# Designing a nanobody against a SixA phosphatase

The target is a SixA phosphatase family protein from Neomegalonema.

Target sequence: MRRLLLMRHAKSAWPPGVEDAERGLEPRGRAAAAAIGAWLRAQGERPDAALISTARRTRETWDLTARGLFPDSEPPKPRFLERLYLASPEEILAVLREEAPPESRSLLTLGHNDGLQSFAEALCGGRAENPADARGFEKFPTGALALYEIPGDWADLTLGAARLTGYVQPRDLL

Starting nanobody, numbered sequentially along the chain: QVQLVETGGGLVQPGGSLRLSCTASGFSFEDEDMTWYRQAPGKQRELVAVIDDDNRPVNYTDSVRGRFTISRDNTKNMVYLQMNSLKPEDTAVYYCNVYDSTSWGQGTQVTVSS

The predicted pose of the binder on its target:
Amino acid sequence: MRRLLLMRHAKSAWPPGVEDAERGLEPRGRAAAAAIGAWLRAQGERPDAALISTARRTRETWDLTARGLFPDSEPPKPRFLERLYLASPEEILAVLREEAPPESRSLLTLGHNDGLQSFAEALCGGRAENPADARGFEKFPTGALALYEIPGDWADLTLGAARLTGYVQPRDLL
Amino acid sequence: QVQLVETGGGLVQPGGSLRLSCTASGFSFEDEDMTWYRQAPGKQRELVAVIDDDNRPVNYTDSVRGRFTISRDNTKNMVYLQMNSLKPEDTAVYYCNVYDSTSWGQGTQVTVSS
Repeated sequence: MRRLLLMRHAKSAWPPGVEDAERGLEPRGRAAAAAIGAWLRAQGERPDAALISTARRTRETWDLTARGLFPDSEPPKPRFLERLYLASPEEILAVLREEAPPESRSLLTLGHNDGLQSFAEALCGGRAENPADARGFEKFPTGALALYEIPGDWADLTLGAARLTGYVQPRDLL
Repeated sequence: QVQLVETGGGLVQPGGSLRLSCTASGFSFEDEDMTWYRQAPGKQRELVAVIDDDNRPVNYTDSVRGRFTISRDNTKNMVYLQMNSLKPEDTAVYYCNVYDSTSWGQGTQVTVSS
């Protein structure tokens, strides 16, 4: 049984004259990304691989979340993938099947809405054993994260196959 | 599925005003920043204005600052662009957007001419 940590980038700034892919986080988003990392550590989550969109805001989110997760050790080296930039649910699935390290037991993936929220619901077939986790089907704000148990190998992942085990958003923690 | 529908465009004389509206559906509107873009003939689409999820305008492109006002109504899932002191260079198709999505609606044409 494998784990997936599915995260939307944190709250981002709108600086004048900056291309979308180059927008970075604003202070509220930076605080949120750090808080999510600390929360994941407190839950005992320890991702061993990370697939991150190339956008500046997803890279900055990873840096801050990883610092919270791994305050005393090196985080896993992230892979930055253009295919995750503004990806559809189908492209997110394809990336996980094709790019996740086969040996990874706990994978963190950082991306963008609306594709990420749609994927989050489709991955578990809209089912949530804990009703509080179903919040992620209604909204998936910046910095939100869903946790799943994944059956079998990453290359065989299909929609509806995962079990949703948790959902958190920054306002739960700050 | 995200749907964004722009209305309120038209033909107006220089110095005139228009109010654009955007009806949004398919997402949690109140939790997202909303944007207006415009595209003039032969030019790339450019950001015009941004309003954040706390109902605060946070960016205007320099050429419209002080003349355009972005606003939102979370009870109706609507975003507005009040355009005053219109100039011929404001002529463009105007679009609203969310998520920095690559999906765009039809937009609404604004034409400023004598």

Nothing here has been tested in the laboratory: the structures and all changes in binding are computed predictions.

## CDR2, CDR3 and the surface around target Trp14

Is the candidate with Val50Ile and Asp54Ser, both in CDR2, predicted to improve on the starting design, our baseline?

Result: No, it is a step backward. Ile50 rests against target Trp14 as valine did, but neutral Ser54 gives up a salt bridge to target Arg28. Binder Thr35 also leaves Trp14, and binder Asn59 loses its hydrogen bond to that residue's backbone. New contacts from binder Tyr99 to target Trp14 and Arg23 apparently fail to compensate.

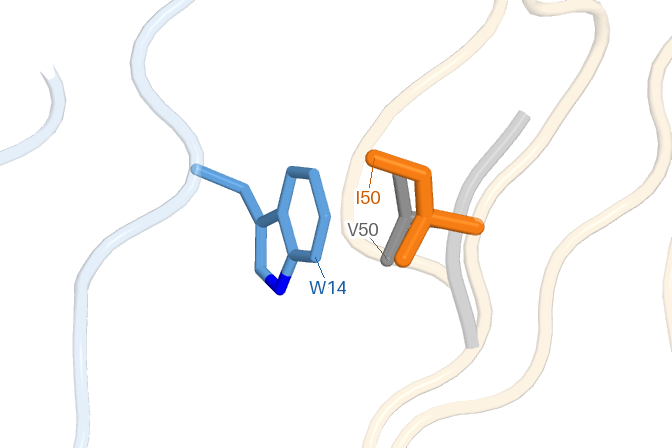
Val50Ile beside target Trp14, with the old side chain gray, the new one orange and target residues blue. Each close-up shows one of several predicted models, with close polar atoms joined by dashes; the description keeps to bonds found in a majority of the models.

With Asn55Gly in CDR2 and Tyr99Phe in CDR3, is predicted binding tightened or loosened?

Result: Seemingly neither. Position 55 has no lasting contact in either form. Phe99 stays against target Asn113 and Asp114 but loses target Arg8, which suggests that the tyrosine hydroxyl adds little. The baseline stands.

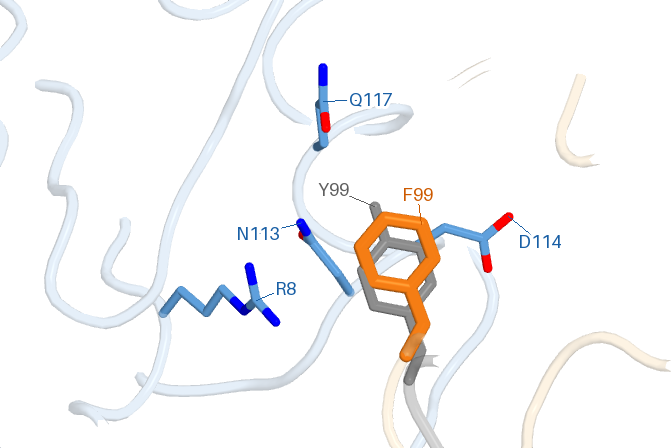
Tyr99Phe with target Arg8, Asn113, Asp114 and Gln117.

Do Asp52Tyr in CDR2 and Tyr99Glu and Thr102Ile in CDR3 strengthen binding?

Result: Yes, predicted binding strengthens, and this candidate becomes the baseline. Asp52 only grazed target Lys11, whereas Tyr52 lies against target Trp14. Glu99 replaces the tyrosine's packing with salt bridges to target Arg8 and Arg23, and also touches Trp14. Ile102 keeps threonine's contact with target Leu86. An acid between arginines and a ring beside tryptophan both make chemical sense, though neither can be credited alone.

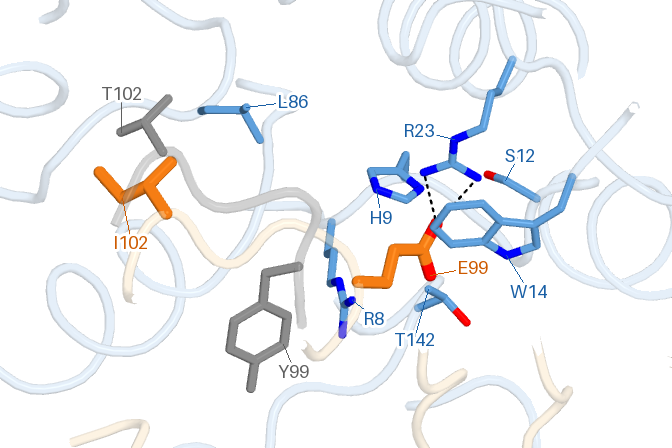
Tyr99Glu and Thr102Ile with target Arg8, Trp14, Arg23 and Leu86.

Do Asp33Ser in CDR1 and Ser101Asn in CDR3 make the binder less effective?

Result: No, it is predicted to be about equally effective, so the baseline stays. Ser33 loses the salt bridge to target Lys11 but still hydrogen-bonds to and packs against target Trp14. Position 101 hardly reaches the target either way. The charge at 33 therefore seems dispensable here, as does binder Glu99's bridge to target Arg8, which also disappears.

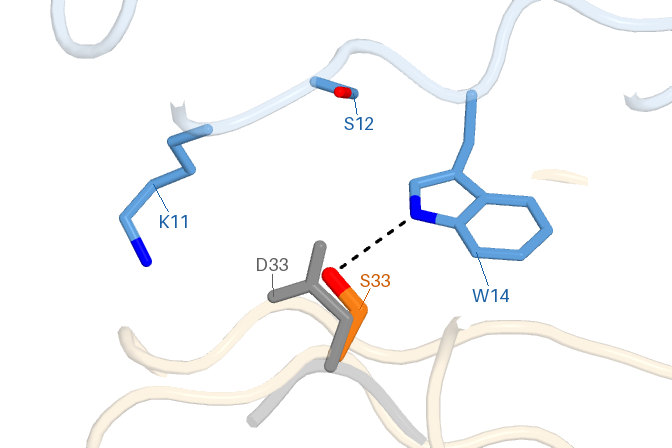
Asp33Ser with target Lys11, Ser12 and Trp14.

Might Glu99Asp with Ile102Thr be expected to bind more poorly?

Result: No, binding should be similar, and neither mutation is kept. The shorter Asp99 holds target Arg23 and Trp14, but misses Arg8 and sits near the like-charged target Asp20. Thr102 still touches target Leu86, so isoleucine's extra hydrophobicity seems unnecessary.

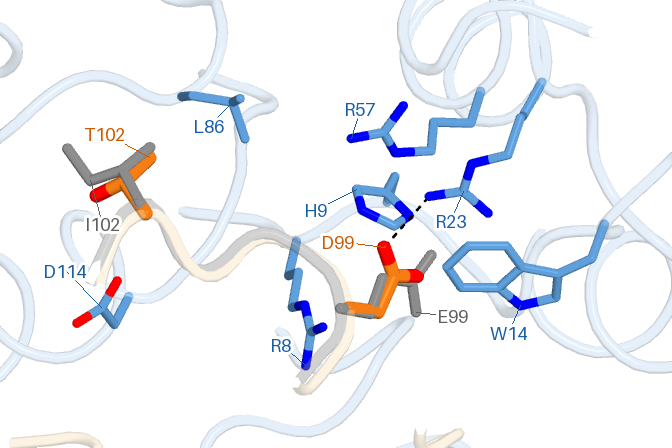
Glu99Asp and Ile102Thr with target Arg8, Trp14, Arg23 and Leu86.

## The charged contacts of the three loops

Is the combination of Asp54Ala, Asn59Asp and Asp100Asn predicted to improve on the baseline?

Result: No, it is a large step backward. In CDR3, Asp100 bridged target Arg8 and Arg57 and hydrogen-bonded to target His9. Asn100, similar in shape but uncharged, contacts target Asp20 instead. Ala54 loses target Arg28, and Asp59 only brushes target Trp14 and Pro16. Losing the acid in that basic pocket is a plausible cause, but all three mutations remove contacts.

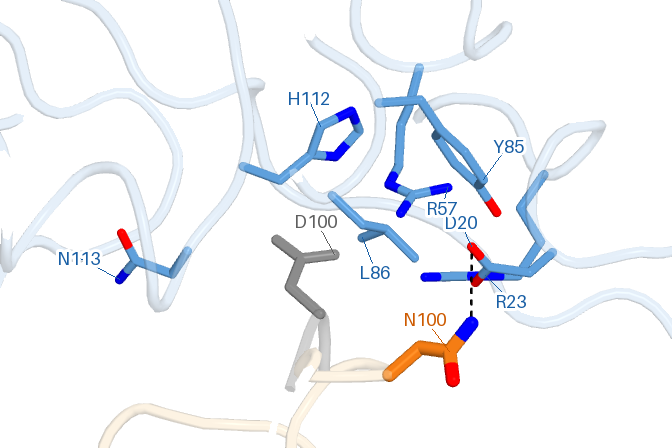
Asp100Asn with target Asp20, Arg23, Arg57 and His112.

With Asp33Asn, Asp54Ser and Asp100Ile, is predicted binding tightened or loosened?

Result: Greatly loosened, by the look of it. No reliable binding arrangement emerges, so the new contacts are unknown. The mutations remove the acids that paired with target Lys11, Arg28, Arg8 and Arg57, probably leaving too little negative charge for this surface.

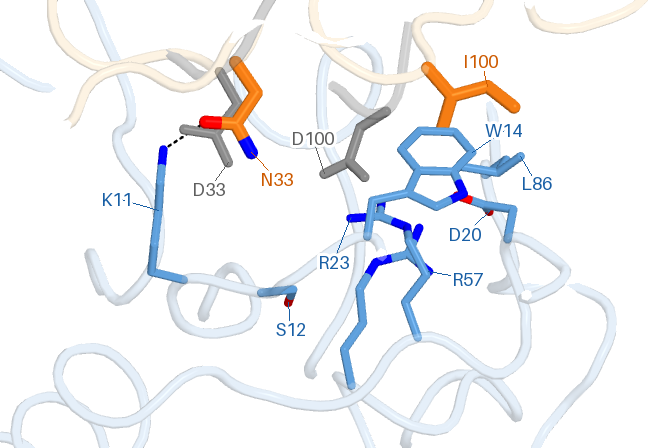
Asp100Ile and Asp33Asn with target Lys11, Trp14, Arg23 and Arg57.

Do Asp31Leu in CDR1, Glu99Trp and Ser101His strengthen binding?

Result: No, predicted binding gets much weaker. Leu31 trades salt bridges with target Lys139 and Arg171 for packing on Lys139 and Pro141. Trp99 lies against target Asn113 and Asp114 rather than pairing with Arg8 and Arg23, while His101 makes almost no contact. Binder Asp100 also loses target His9 and His112. Packing seems a poor substitute for these charge pairs.

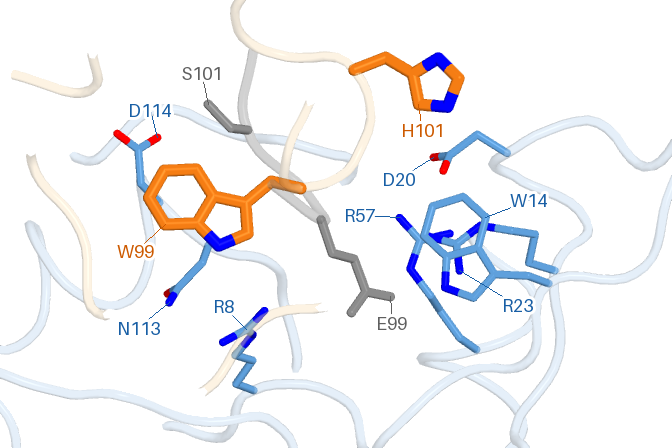
Glu99Trp and Ser101His with target Arg8, Asp20, Arg23, Asn113 and Asp114.

Do Asp33Gly and Thr35Ser in CDR1, together with Tyr52Phe, make the binder less effective?

Result: Yes, far less effective in the prediction. Phe52 still meets target Trp14, but the smaller Gly33 and Ser35 both lose it, and the bridge from 33 to target Lys11 goes too. Since the Ser33 candidate managed without that bridge, the thinner cover around Trp14 is a likelier explanation.

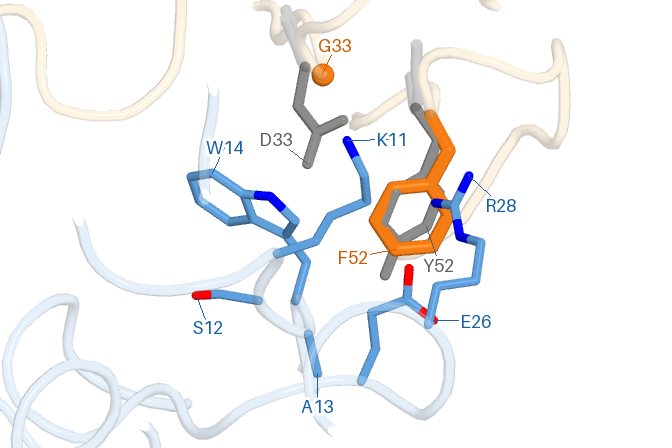
Tyr52Phe and Asp33Gly with target Lys11, Ser12, Trp14 and Arg28.

## The target's Lys11 to Pro16 loop and nearby arginines

Might Asn59Tyr in CDR2 with Ile102Thr be expected to bind more poorly?

Result: No, it should bind better, and it becomes the baseline. Tyr59 gives up asparagine's hydrogen bond to the backbone of target Trp14 but stays against target Pro16, a good partner for an aromatic ring. Binder Tyr52 gains contact with target Lys11 and a hydrogen bond to the backbone of target Ser12, while binder Asp53 loses its bridge to target Arg28. Thr102 keeps target Leu86 and brought no gain alongside Glu99Asp, so Tyr59 is the likelier contributor.

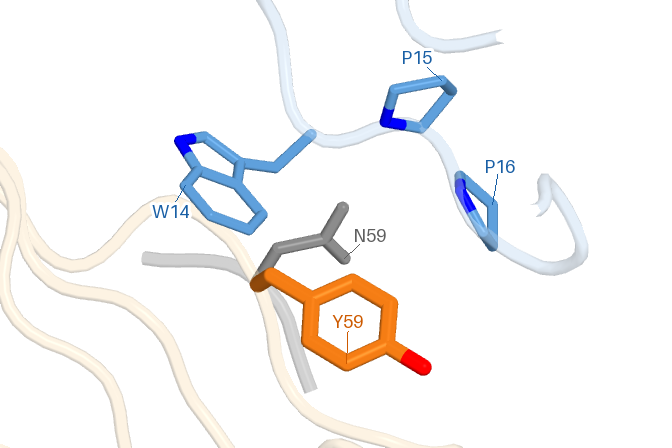
Asn59Tyr with target Trp14, Pro15 and Pro16.

Is the candidate with Glu32Gln, Asp33Phe and Asp100Thr predicted to be an improvement?

Result: No, it falls far behind, with no dependable placement on the target. In the baseline, Glu32 in CDR1 pairs with target Arg8, Asp33 with Lys11, and Asp100 with Arg8, Arg23 and Arg57. None of the replacements can form a salt bridge, which may explain the decline.

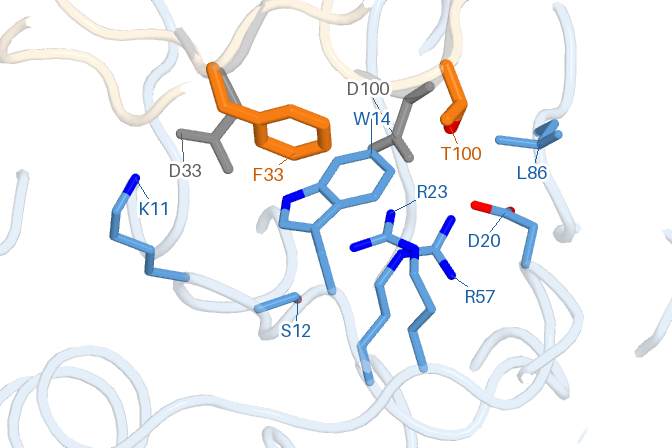
Asp100Thr and Asp33Phe overlaid on the baseline pose, with target Lys11, Trp14, Arg23 and Arg57.

With Val58Tyr in CDR2 and Glu99Arg, is predicted binding tightened or loosened?

Result: Sharply loosened, it appears, and the modelled complex is too uncertain to read. Arg99 puts a positive charge where glutamate paired with target Arg8 and Arg23, so repulsion is likely. Tyr58 might also crowd target Trp14, which valine touched.

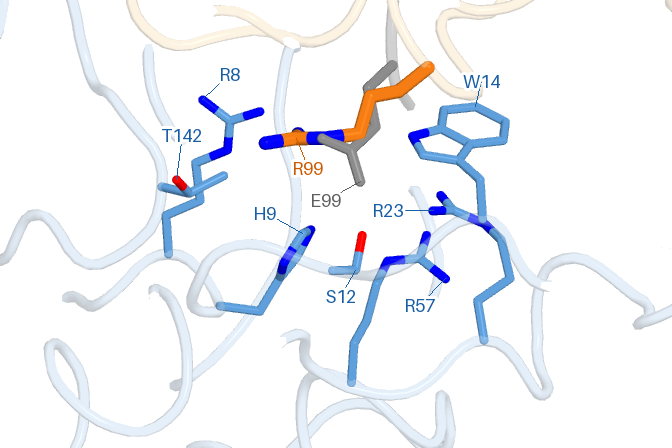
Glu99Arg with target Arg8, Trp14, Arg23 and Arg57.

Do Glu99Trp and Asp100Ser strengthen binding?

Result: No, predicted binding is much weaker. Trp99 again settles on target Asn113 and Asp114, Ser100 hydrogen-bonds to target Asp20, and binder Thr102 loses target Leu86. All the salt bridges from 99 and 100 are gone, supporting the idea that the target's arginine cluster needs acidic partners.

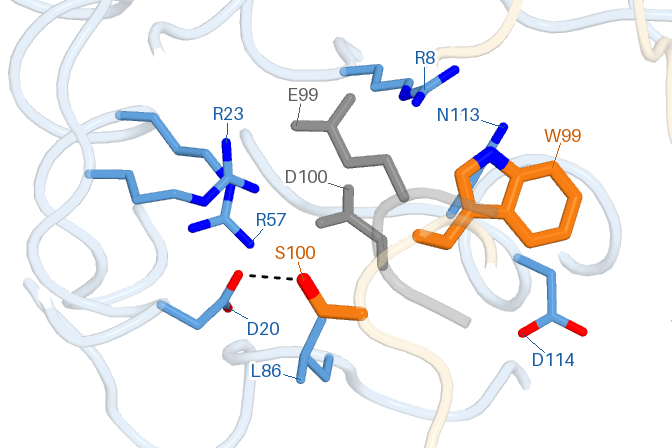
Asp100Ser and Glu99Trp with target Arg8, Asp20, Arg23, Asn113 and Asp114.

Do Asp33Phe and Glu99Asp make the binder less effective?

Result: Yes, it is predicted to be much less effective. Phe33 touches target Lys11 and Trp14 but forms neither the salt bridge nor the hydrogen bond. Asp99 keeps target Arg23, while its bridge to Arg8 gives way to a backbone hydrogen bond. Binder Asp31 also loses its bridge to target Lys139. Because Asp99 was tolerated on an earlier baseline, suspicion falls on the bulky, nonpolar Phe33.

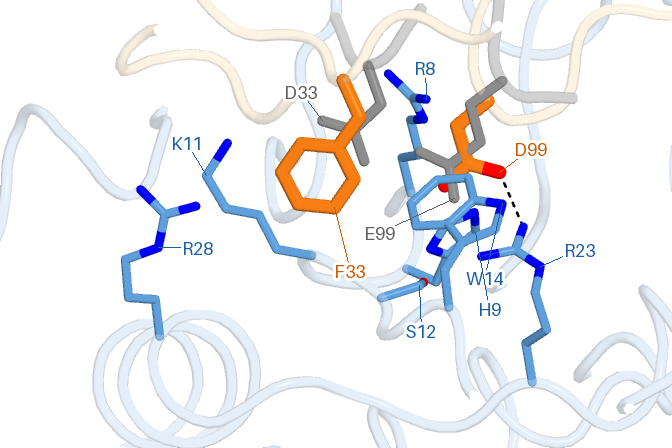
Glu99Asp and Asp33Phe with target Arg8, Lys11, Trp14 and Arg23.

## The acids of CDR1 and CDR2

Might Asp31Leu, Glu32Pro and Asp54Ser together be expected to bind more poorly?

Result: Yes, far more poorly, and no trustworthy pose is found. The original acids paired with target Lys139 and Arg171, Arg8, and Arg28 respectively. Proline may also distort CDR1, so lost charge and altered shape cannot be separated.

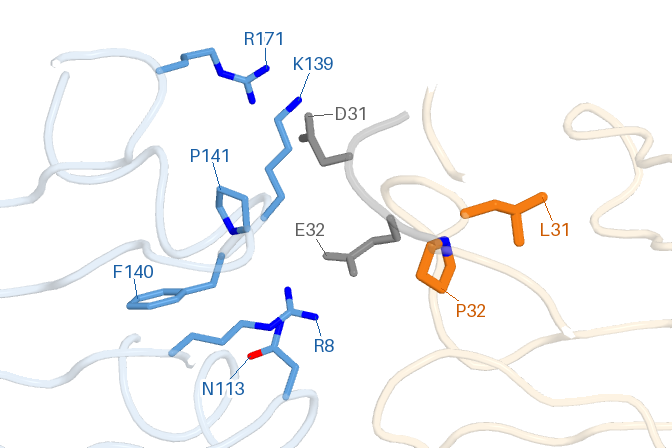
Glu32Pro and Asp31Leu with target Arg8, Lys139, Pro141 and Arg171.

Is Asp33Arg with Asp53Leu predicted to improve on the baseline?

Result: No, it is a major step backward, and how it would sit on the target is unresolved. Both aspartates bridged target Lys11. The mutations remove both partners and bring a positive charge near the lysine, which probably repels it.

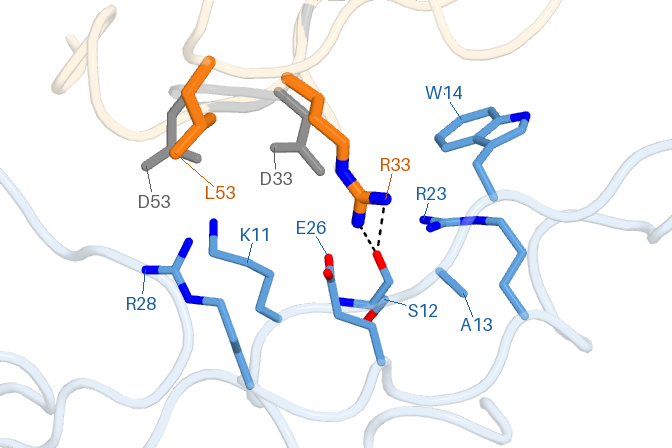
Asp33Arg and Asp53Leu with target Lys11, Trp14 and Arg28.

With Asp53Tyr and Tyr59Glu, is predicted binding tightened or loosened?

Result: Loosened considerably, by the look of it. Tyr53 leans on target Lys11 without a salt bridge, Glu59 leaves target Pro16, and binder Tyr52 loses its hydrogen bond to target Ser12. A new bridge from binder Arg56 to target Glu26 does not seem to offset these losses.

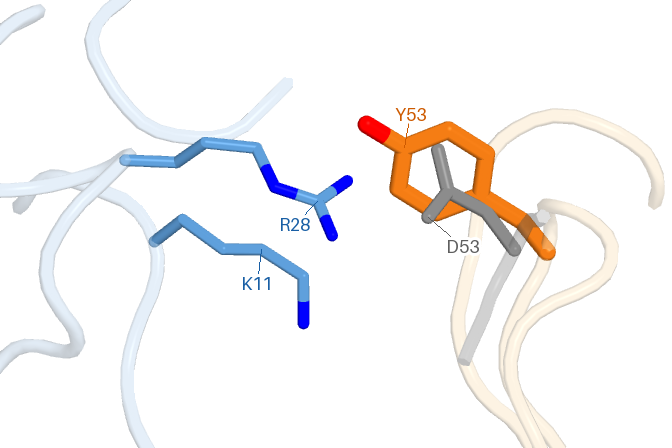
Asp53Tyr with target Lys11 and Arg28.

## The interface as a whole

The best design overall is the Asn59Tyr and Ile102Thr candidate. It differs from the start by Asp52Tyr, Asn59Tyr and Tyr99Glu, and is predicted to bind better, with a confidently modelled interface.

Final sequence: QVQLVETGGGLVQPGGSLRLSCTASGFSFEDEDMTWYRQAPGKQRELVAVIYDDNRPVYYTDSVRGRFTISRDNTKNMVYLQMNSLKPEDTAVYYCNVEDSTSWGQGTQVTVSS

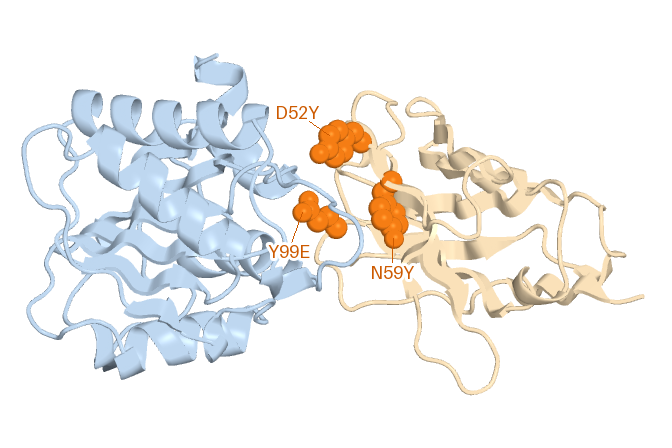
The final complex, with the target pale blue, the binder pale orange and side chains that differ from the start as orange spheres.

The predictions favor an acidic binder that also wraps target Trp14. In CDR3, they favor Asp100 facing target Arg8, Arg23 and Arg57, with glutamate, or perhaps aspartate, at 99. Binder Asp31, Glu32, Asp53 and Asp54 complete the charge pairing with target Lys139 and Arg171, Arg8, Lys11 and Arg28 respectively. These were changed only in combinations, so their individual importance is uncertain.

Around target Trp14, the favored arrangement is a small hydrogen-bonding residue at binder position 33, aspartate or serine, supported by Thr35, Leu47, Val50, Tyr52 and Val58. Binder Tyr59 covers target Pro16, and either threonine or isoleucine at 102 suits target Leu86.

The predictions argue against removing the acid at 100, placing arginine or bulky rings at 33 or 99 in place of their acids, shrinking the side chains around target Trp14, and putting an acid at 59.